The target is a DUF4177 domain-containing protein from Metallibacterium.

Target sequence: MRAGHFFHIENANMTADDIRFEYQVIQLKPAFIGGVTDDALQAALNAAGREGWELVQILYAQNPDLGMRLVCKRAR

Starting nanobody, numbered sequentially along the chain: QVKLEESGGGLVQAGGSLRLSCAASGSISSIYFMGWFRQAPGKEREFVADIFWSKGSTYYADSVKGRFTIYRDNYKNTVYLQMNSLKPEDTAVYYCNALDLEGARQYWGQGTQVTVSS

Predicted complex (target, then binder):
């Protein structure tokens, strides 16, 4: 990408006030005991990644009927 | 719970066009995405395009951007892949793919052959 030179880009500076995030929760509800398979989890993560989402954390619900939640974020 | 059926594959000359269809039977209200992967002989299956069900947003592999268009029929459980300006390197078996958030299950169709002759 770079040609080995430093670039001074005044209008590309990002400050903490300019960085904003939006969040998405993707809920995977397994059909049976044993949880979400690796294949299904990877498919969900890769699809979210194509839309620009980064995984923050996976949450397991105390109620097993709620399954697994993928908490994702992306810059706005 | 979801079954996927592809159609529309075939033999076409380079520069030509084909439209693939994938019909989903069953409940699709919890579908996260539907899309297409392809696999050429001796190669790994690769992502082509998908459409996210709730938002309708679409994403494409770099190799097909500008040539392929994915879209859905809101009244039919069907996703289409319009393939224009086909090249011999597009030759592959094309698989419809979906992820259902209920039951956390990935589904694959049986595949449809696309052959692009030079």
């Amino acid at each position: 990408m770079r040609a080995g030179h430093f670039f001074h880009i005044e209008n590309a500076n990002m400050t903490a006030d300019d960085i904003r995030f939006e969040y998405q929760v993707i809920q995977l509800k397994p059909a049976f005991i044993g949880g979400v398979t690796d294949d299904a989890l990877q498919a969900a993560l890769n699809a979210a990644g194509r839309e620009g989402w980064e995984l923050v954390q996976i949450l397991y619900a105390q109620n097993p009927d709620l399954g697994m939640r993928l908490v994702c974020k992306r810059a706005r | 719970q979801v079954k996927l059926e592809e159609s529309g594959g075939g033999l076409v000359q380079a520069g030509g066009s084909l439209r693939l269809s994938c019909a989903a039977s069953g409940s699709i209200s919890s579908i996260y995405f539907m899309g297409w992967f392809r696999q050429a002989p001796g190669k790994e299956r690769e992502f082509v395009a998908d459409i996210f069900w709730s938002k309708g947003s679409t994403y494409y592999a770099d190799s097909v951007k500008g040539r392929f268009t994915i879209y859905r029929d809101n009244y039919k459980n069907t996703v289409y892949l319009q393939m224009n300006s086909l090249k011999p390197e597009d030759t592959a078996v094309y698989y419809c793919n979906a992820l259902d958030l209920e039951g956390a299950r990935q589904y694959w169709g049986q595949g449809t052959q696309v052959t692009v002759s030079s």

All structures and binding outcomes here were predicted by computer, and none was measured.

The first mutant carried A104Q in the binder's CDR3, where alanine lay against target V36 and made a backbone hydrogen bond with target K29. With this substitution, the binder was predicted to attach less firmly than the starting sequence, which remained the working design. Glutamine traded those contacts for a hydrogen bond involving the backbone at target T37, and binder Y32 lost touch with target A47. The longer side chain probably did not fit so close to the target's loop.

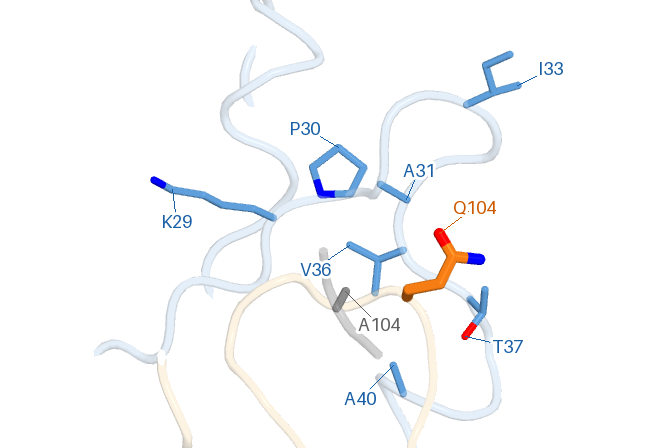
A104Q near target K29, V36 and T37, with the old side chain in gray, the new one in orange and target residues in blue. In every panel, a dashed line is a polar contact in that particular model; the text counts only contacts that most of the models share.

A104I replaced the same alanine, beside target K29 and V36, with a branched hydrophobic residue. This mutant was a far weaker predicted hit than the working design, and no reliable bound structure emerged. Since polar and nonpolar replacements both fared worse, size seemed the likelier problem.

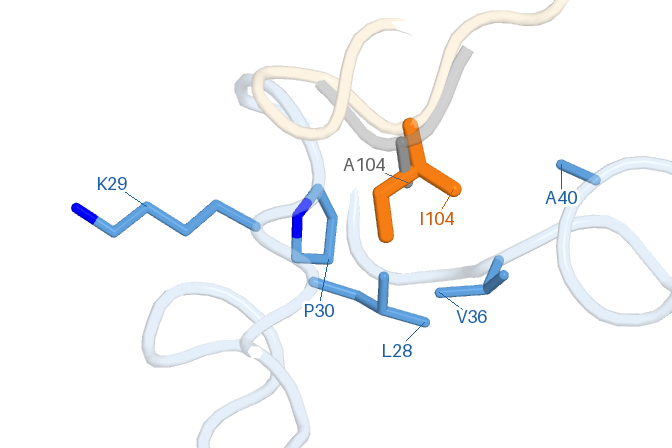
A104I with target L28, K29, P30 and V36.

One position earlier, G103D changed a glycine whose backbone was hydrogen-bonded to that of target K29. So edited, the binder was expected to bind about as strongly as before, and glycine stayed. Aspartate gave up the bond but rested on target A31, while binder E102 gained packing against target K29. The gains and the loss may have cancelled.

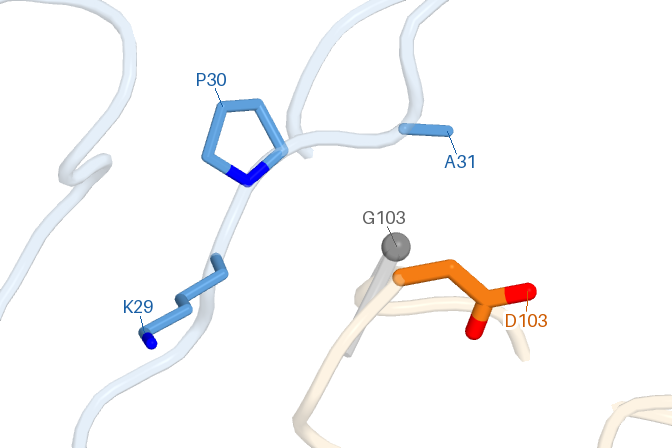
G103D with target K29, P30 and A31.

G103F put an aromatic ring on that glycine, the backbone partner of target K29. Against the target, it made for an essentially unchanged binder in the prediction and was not kept. Phenylalanine only grazed target K29, P30 and A31, suggesting that the ring had room but no pocket to fill.

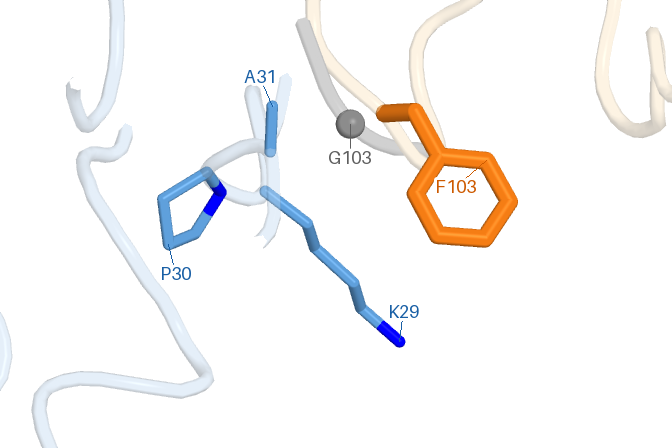
G103F beside target K29, P30 and A31.

G103I tried a branched side chain at the same link to target K29. In this variant, predicted recognition was about equal to that of the working design, which stood. Like aspartate, isoleucine leaned on target A31 without the backbone bond, and binder E102 settled against target K29. Side-chain chemistry appeared to matter little here in this design.

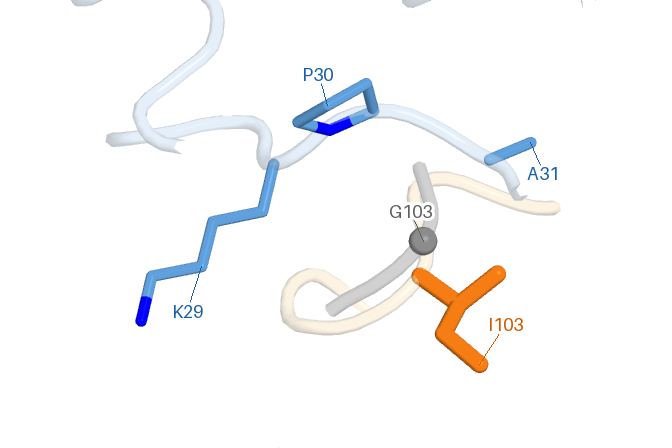
G103I against target K29, P30 and A31.

In CDR2, D50E lengthened an acidic residue that formed a salt bridge with target R50. Carrying it, the binder was predicted to attach more firmly, and this became the working design. Glutamate kept the salt bridge and also packed against the arginine, while binder K55 gained a hydrogen bond to target Q24. The extra methylene probably let the acid meet its partner more comfortably.

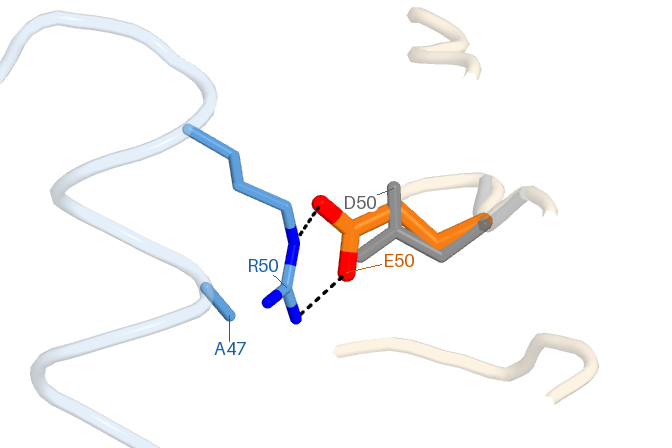
D50E with target A47 and R50.

F33W enlarged a CDR1 ring that sat on A47 in the target's helix. The mutant came out as a much weaker predicted hit and was dropped. It had no dependable modelled placement on the target. Alanine's tiny side chain lets a ring approach a helix closely, and the larger indole may not have fitted that space.

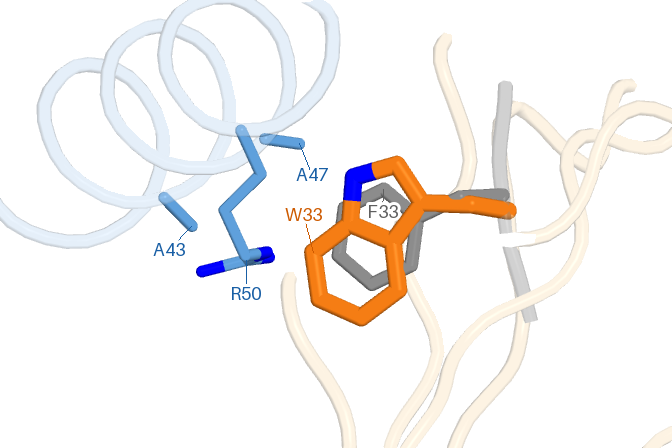
F33W near target A43, A47 and R50.

Next door, Y32S removed the CDR1 ring that lay against I26 on a target strand. With this change, the binder was expected to bind far less strongly, so tyrosine stayed. No trustworthy complex was obtained, but serine is presumably too short and polar to cover an exposed isoleucine.

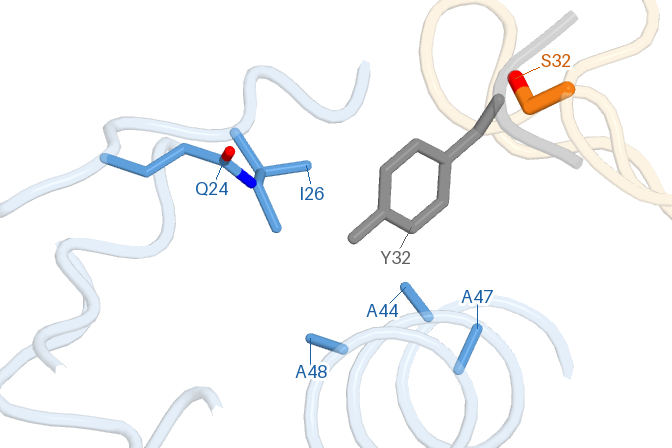
Y32S with target I26, A44 and A47.

K55N removed a positive charge from CDR2, where lysine had a salt bridge with target E51 and a hydrogen bond to target Q24. It made for a binder of about the same predicted strength, and lysine was retained. Asparagine hydrogen-bonded to target E51 instead, so a neutral polar contact was apparently enough.

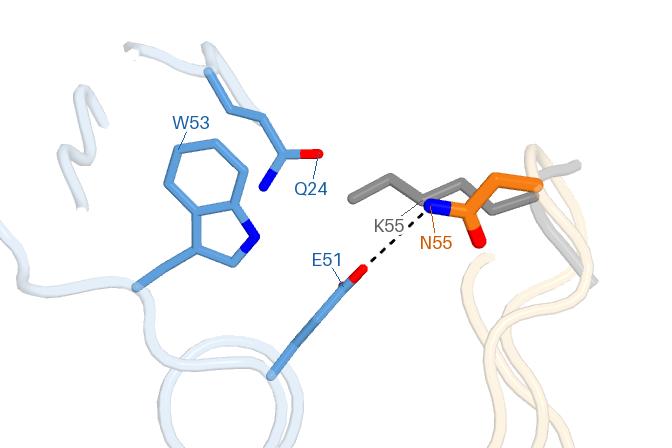
K55N with target Q24, E51 and W53.

G103Y returned to the CDR3 glycine bonded to the backbone of target K29, now with D50E in place. Predicted recognition matched that of the working design, and the substitution was set aside. Tyrosine lay on target A31, which may have offset the missing backbone bond.

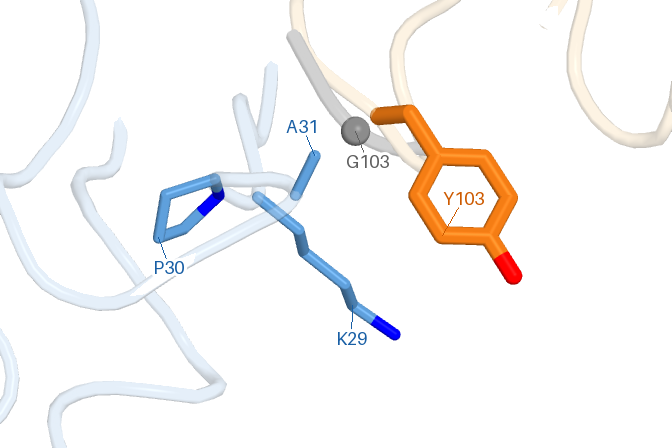
G103Y beside target K29, P30 and A31.

E102D shortened the CDR3 glutamate that both packed against target K29 and formed a salt bridge with it. The binder was predicted to attach with roughly equal firmness, and glutamate stayed. Aspartate hardly reached the lysine, and binder Y59 lost its packing on target R50. The salt bridge probably contributed little, as is common for charge pairs exposed to water.

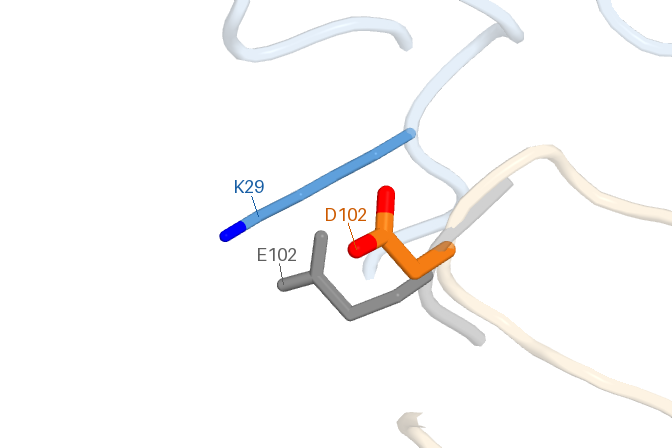
E102D with target K29.

Y32D placed an acid where the CDR1 tyrosine covered target I26. This was a far weaker predicted hit than the working design and was discarded. As with serine, no credible bound arrangement was found. Losing the ring and bringing a charge to a hydrophobic patch were both likely to be costly.

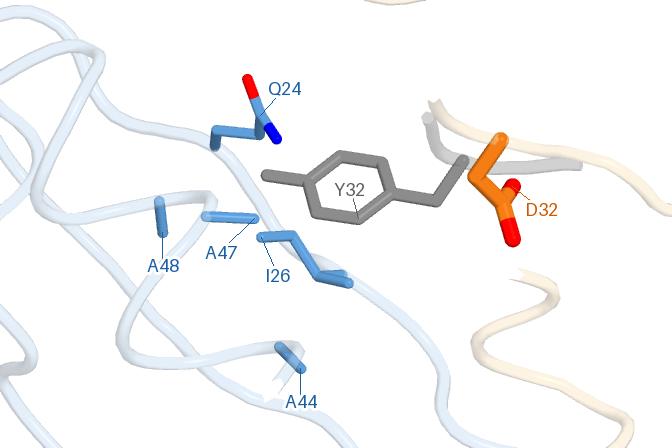
Y32D near target I26, A44 and A47.

Y32W offered target I26 a larger ring in place of that tyrosine. The edited binder was expected to bind less strongly, and tyrosine was kept. Tryptophan spread over target I26, A44, A47 and A48, but binder F52 lost its contact with target E51. An aromatic residue apparently suited the site better than a small polar one, though the extra bulk may have disturbed the neighboring fit.

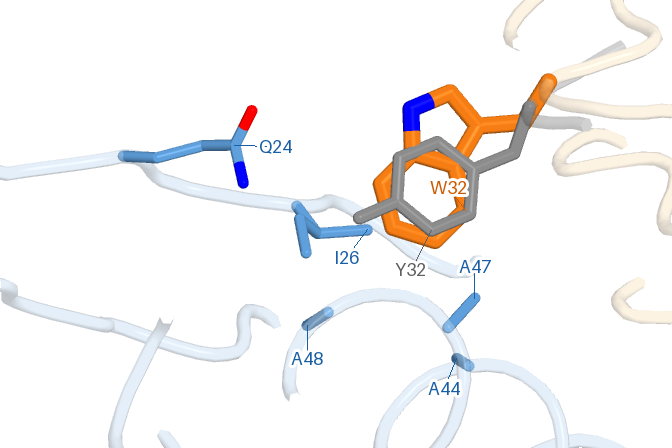
Y32W with target I26, A44, A47 and A48.

L99F changed a CDR3 leucine that rested on A40, A43 and A44 of the target's helix. It made for a better predicted binder and joined D50E in the working design. Phenylalanine kept those alanines and also reached target L28 on the adjacent strand. Binder E102 lost its salt bridge and binder A104 its backbone bond, both with target K29, but fuller coverage of the hydrophobic surface probably outweighed them.

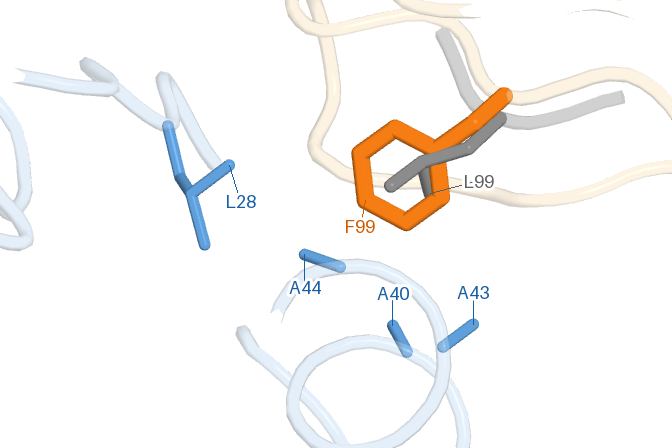
L99F with target L28, A40, A43 and A44.

G103D was then tested again with F99 present, the glycine still bonded to the backbone of target K29. This time predicted recognition was poorer than in the working design, and glycine stayed. Aspartate made backbone bonds with target K29 and A31 and packed on the latter, while binder A104 gained contact with target L28. These contacts did not explain the decline, but a once neutral substitution had evidently become costly in a changed design.

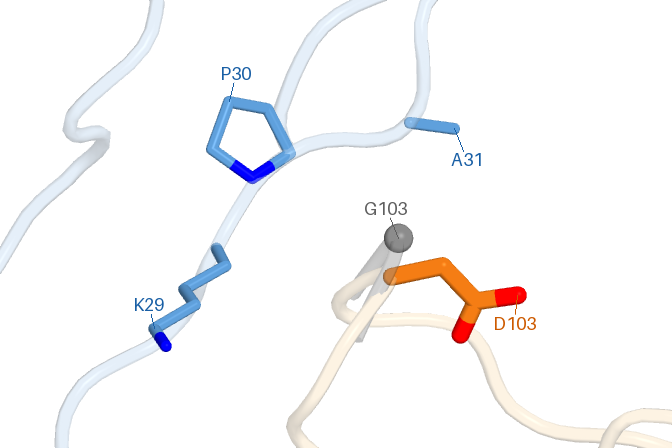
G103D in the F99 design, with target K29, P30 and A31.

G103S gave the same glycine, still paired with target K29, a small polar side chain. The binder was predicted to attach less firmly, so this was not adopted. Serine only brushed target K29, P30 and A31, although binder A104 reached target L28, and binder Q106 hydrogen-bonded to target D39 and packed on A43. With F99 in place, the loop may have depended more on glycine's backbone freedom.

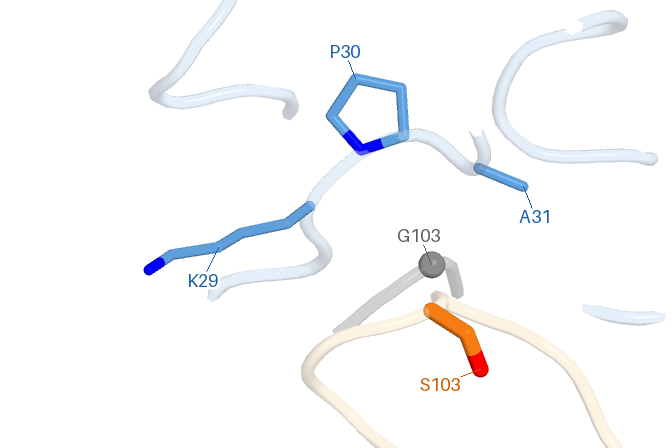
G103S beside target K29, P30 and A31.

E50Y exchanged the CDR2 glutamate, which packed on target R50 and paired with its charge, for an aromatic residue. The mutant was a much weaker predicted hit, and glutamate remained. Tyrosine packed on target A47 and R50, and binder S57 gained a hydrogen bond to target E51, but the salt bridge was gone. Unlike the charge pairs made by binder K55 and E102, this one seemed hard to replace.

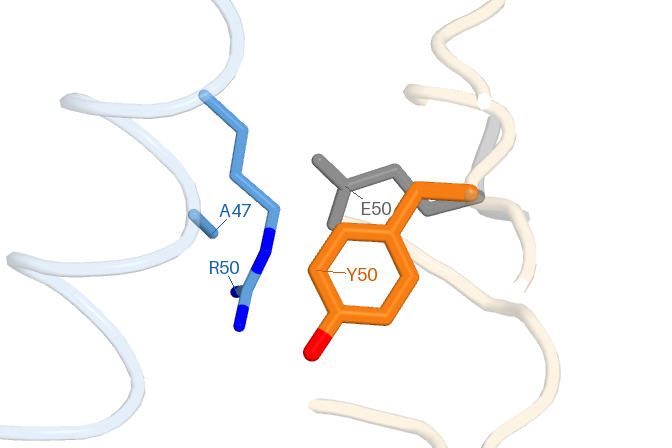
E50Y with target A47 and R50.

F33L swapped the CDR1 ring on target A47 for a smaller aliphatic side chain. The binder was expected to bind far less strongly, and phenylalanine stayed. Leucine scarcely met the alanine, binder Y32 came off target I26, and binder E102 lost its packing on target K29. Binder E102 and A104 regained their polar bonds to that lysine and binder Q106 touched target A43, without making up the difference. With tryptophan also disfavored, the site appeared to need phenylalanine's particular size and shape.

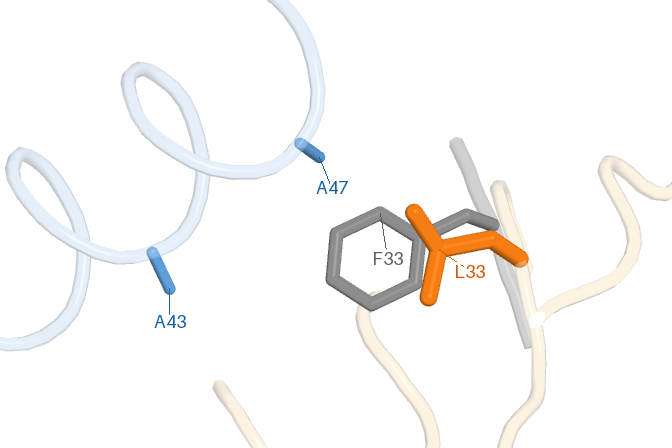
F33L near target A43 and A47.

Y59Q replaced a CDR2 tyrosine that leaned on target E51. Against the target, it made for a better predicted binder and became the working design. Glutamine packed on both target R50 and E51, binder S57 gained a hydrogen bond to target E51, and binder E102 recovered its salt bridge with target K29. A slimmer, flexible polar side chain probably sat more easily among these charged residues.

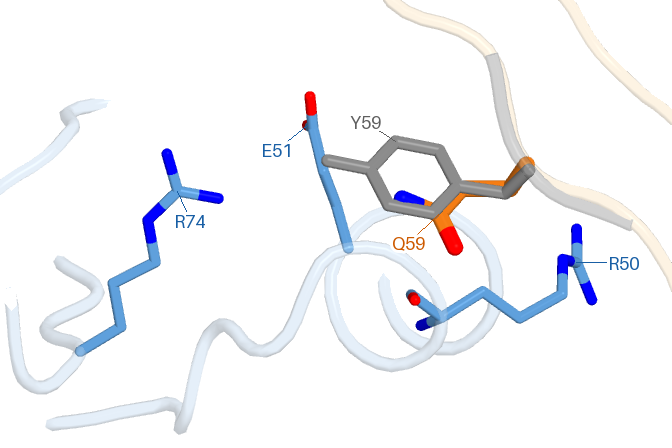
Y59Q with target R50, E51 and R74.

The best design overall combined D50E, L99F and Y59Q. It was predicted to bind far better than the starting nanobody, and its interface was modelled with confidence.

Final sequence: QVKLEESGGGLVQAGGSLRLSCAASGSISSIYFMGWFRQAPGKEREFVAEIFWSKGSTQYADSVKGRFTIYRDNYKNTVYLQMNSLKPEDTAVYYCNAFDLEGARQYWGQGTQVTVSS

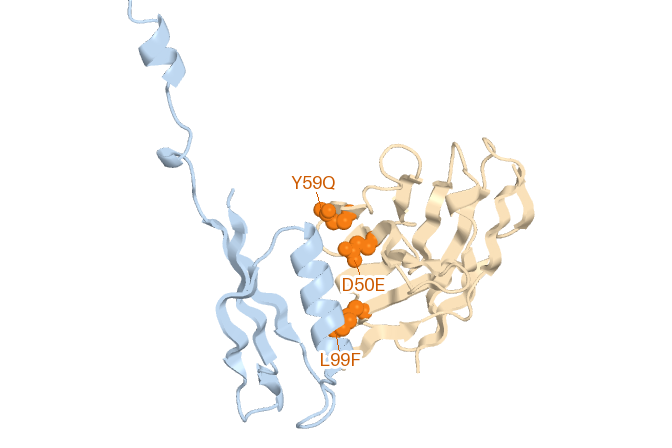
The whole final complex, with the target in pale blue, the binder in pale orange and the side chains that differ from the start as orange spheres.

For this target, the predictions favor well-fitted aromatic rings over the alanine-rich helix and the strands beside it. Binder Y32 covers target I26 and A44, binder F33 and F52 sit on target A47, and binder F99 spans target L28, A40, A43 and A44. Size matters in both directions: every smaller or larger replacement tried at binder positions 32 and 33 weakened predicted binding.

At the charged end of the helix, they favor an acid at binder position 50, preferably glutamate, to pair with target R50, which binder F47 also contacts. Glutamine at binder position 59 suits target R50 and E51, with binder S57 hydrogen-bonding to the latter. The salt bridges from binder positions 55 and 102 appear less important.

Along the target's K29 loop, they favor backbone hydrogen bonds from binder L101 and G103, and a small alanine at position 104 against target P30 and V36. The changes to avoid are added bulk at binder position 104, loss of the acid at 50, and replacement of the rings at 32 and 33. Glycine is the safest choice at 103, where substitutions were tolerated alongside L99 but both of those tried alongside F99 lowered predicted binding.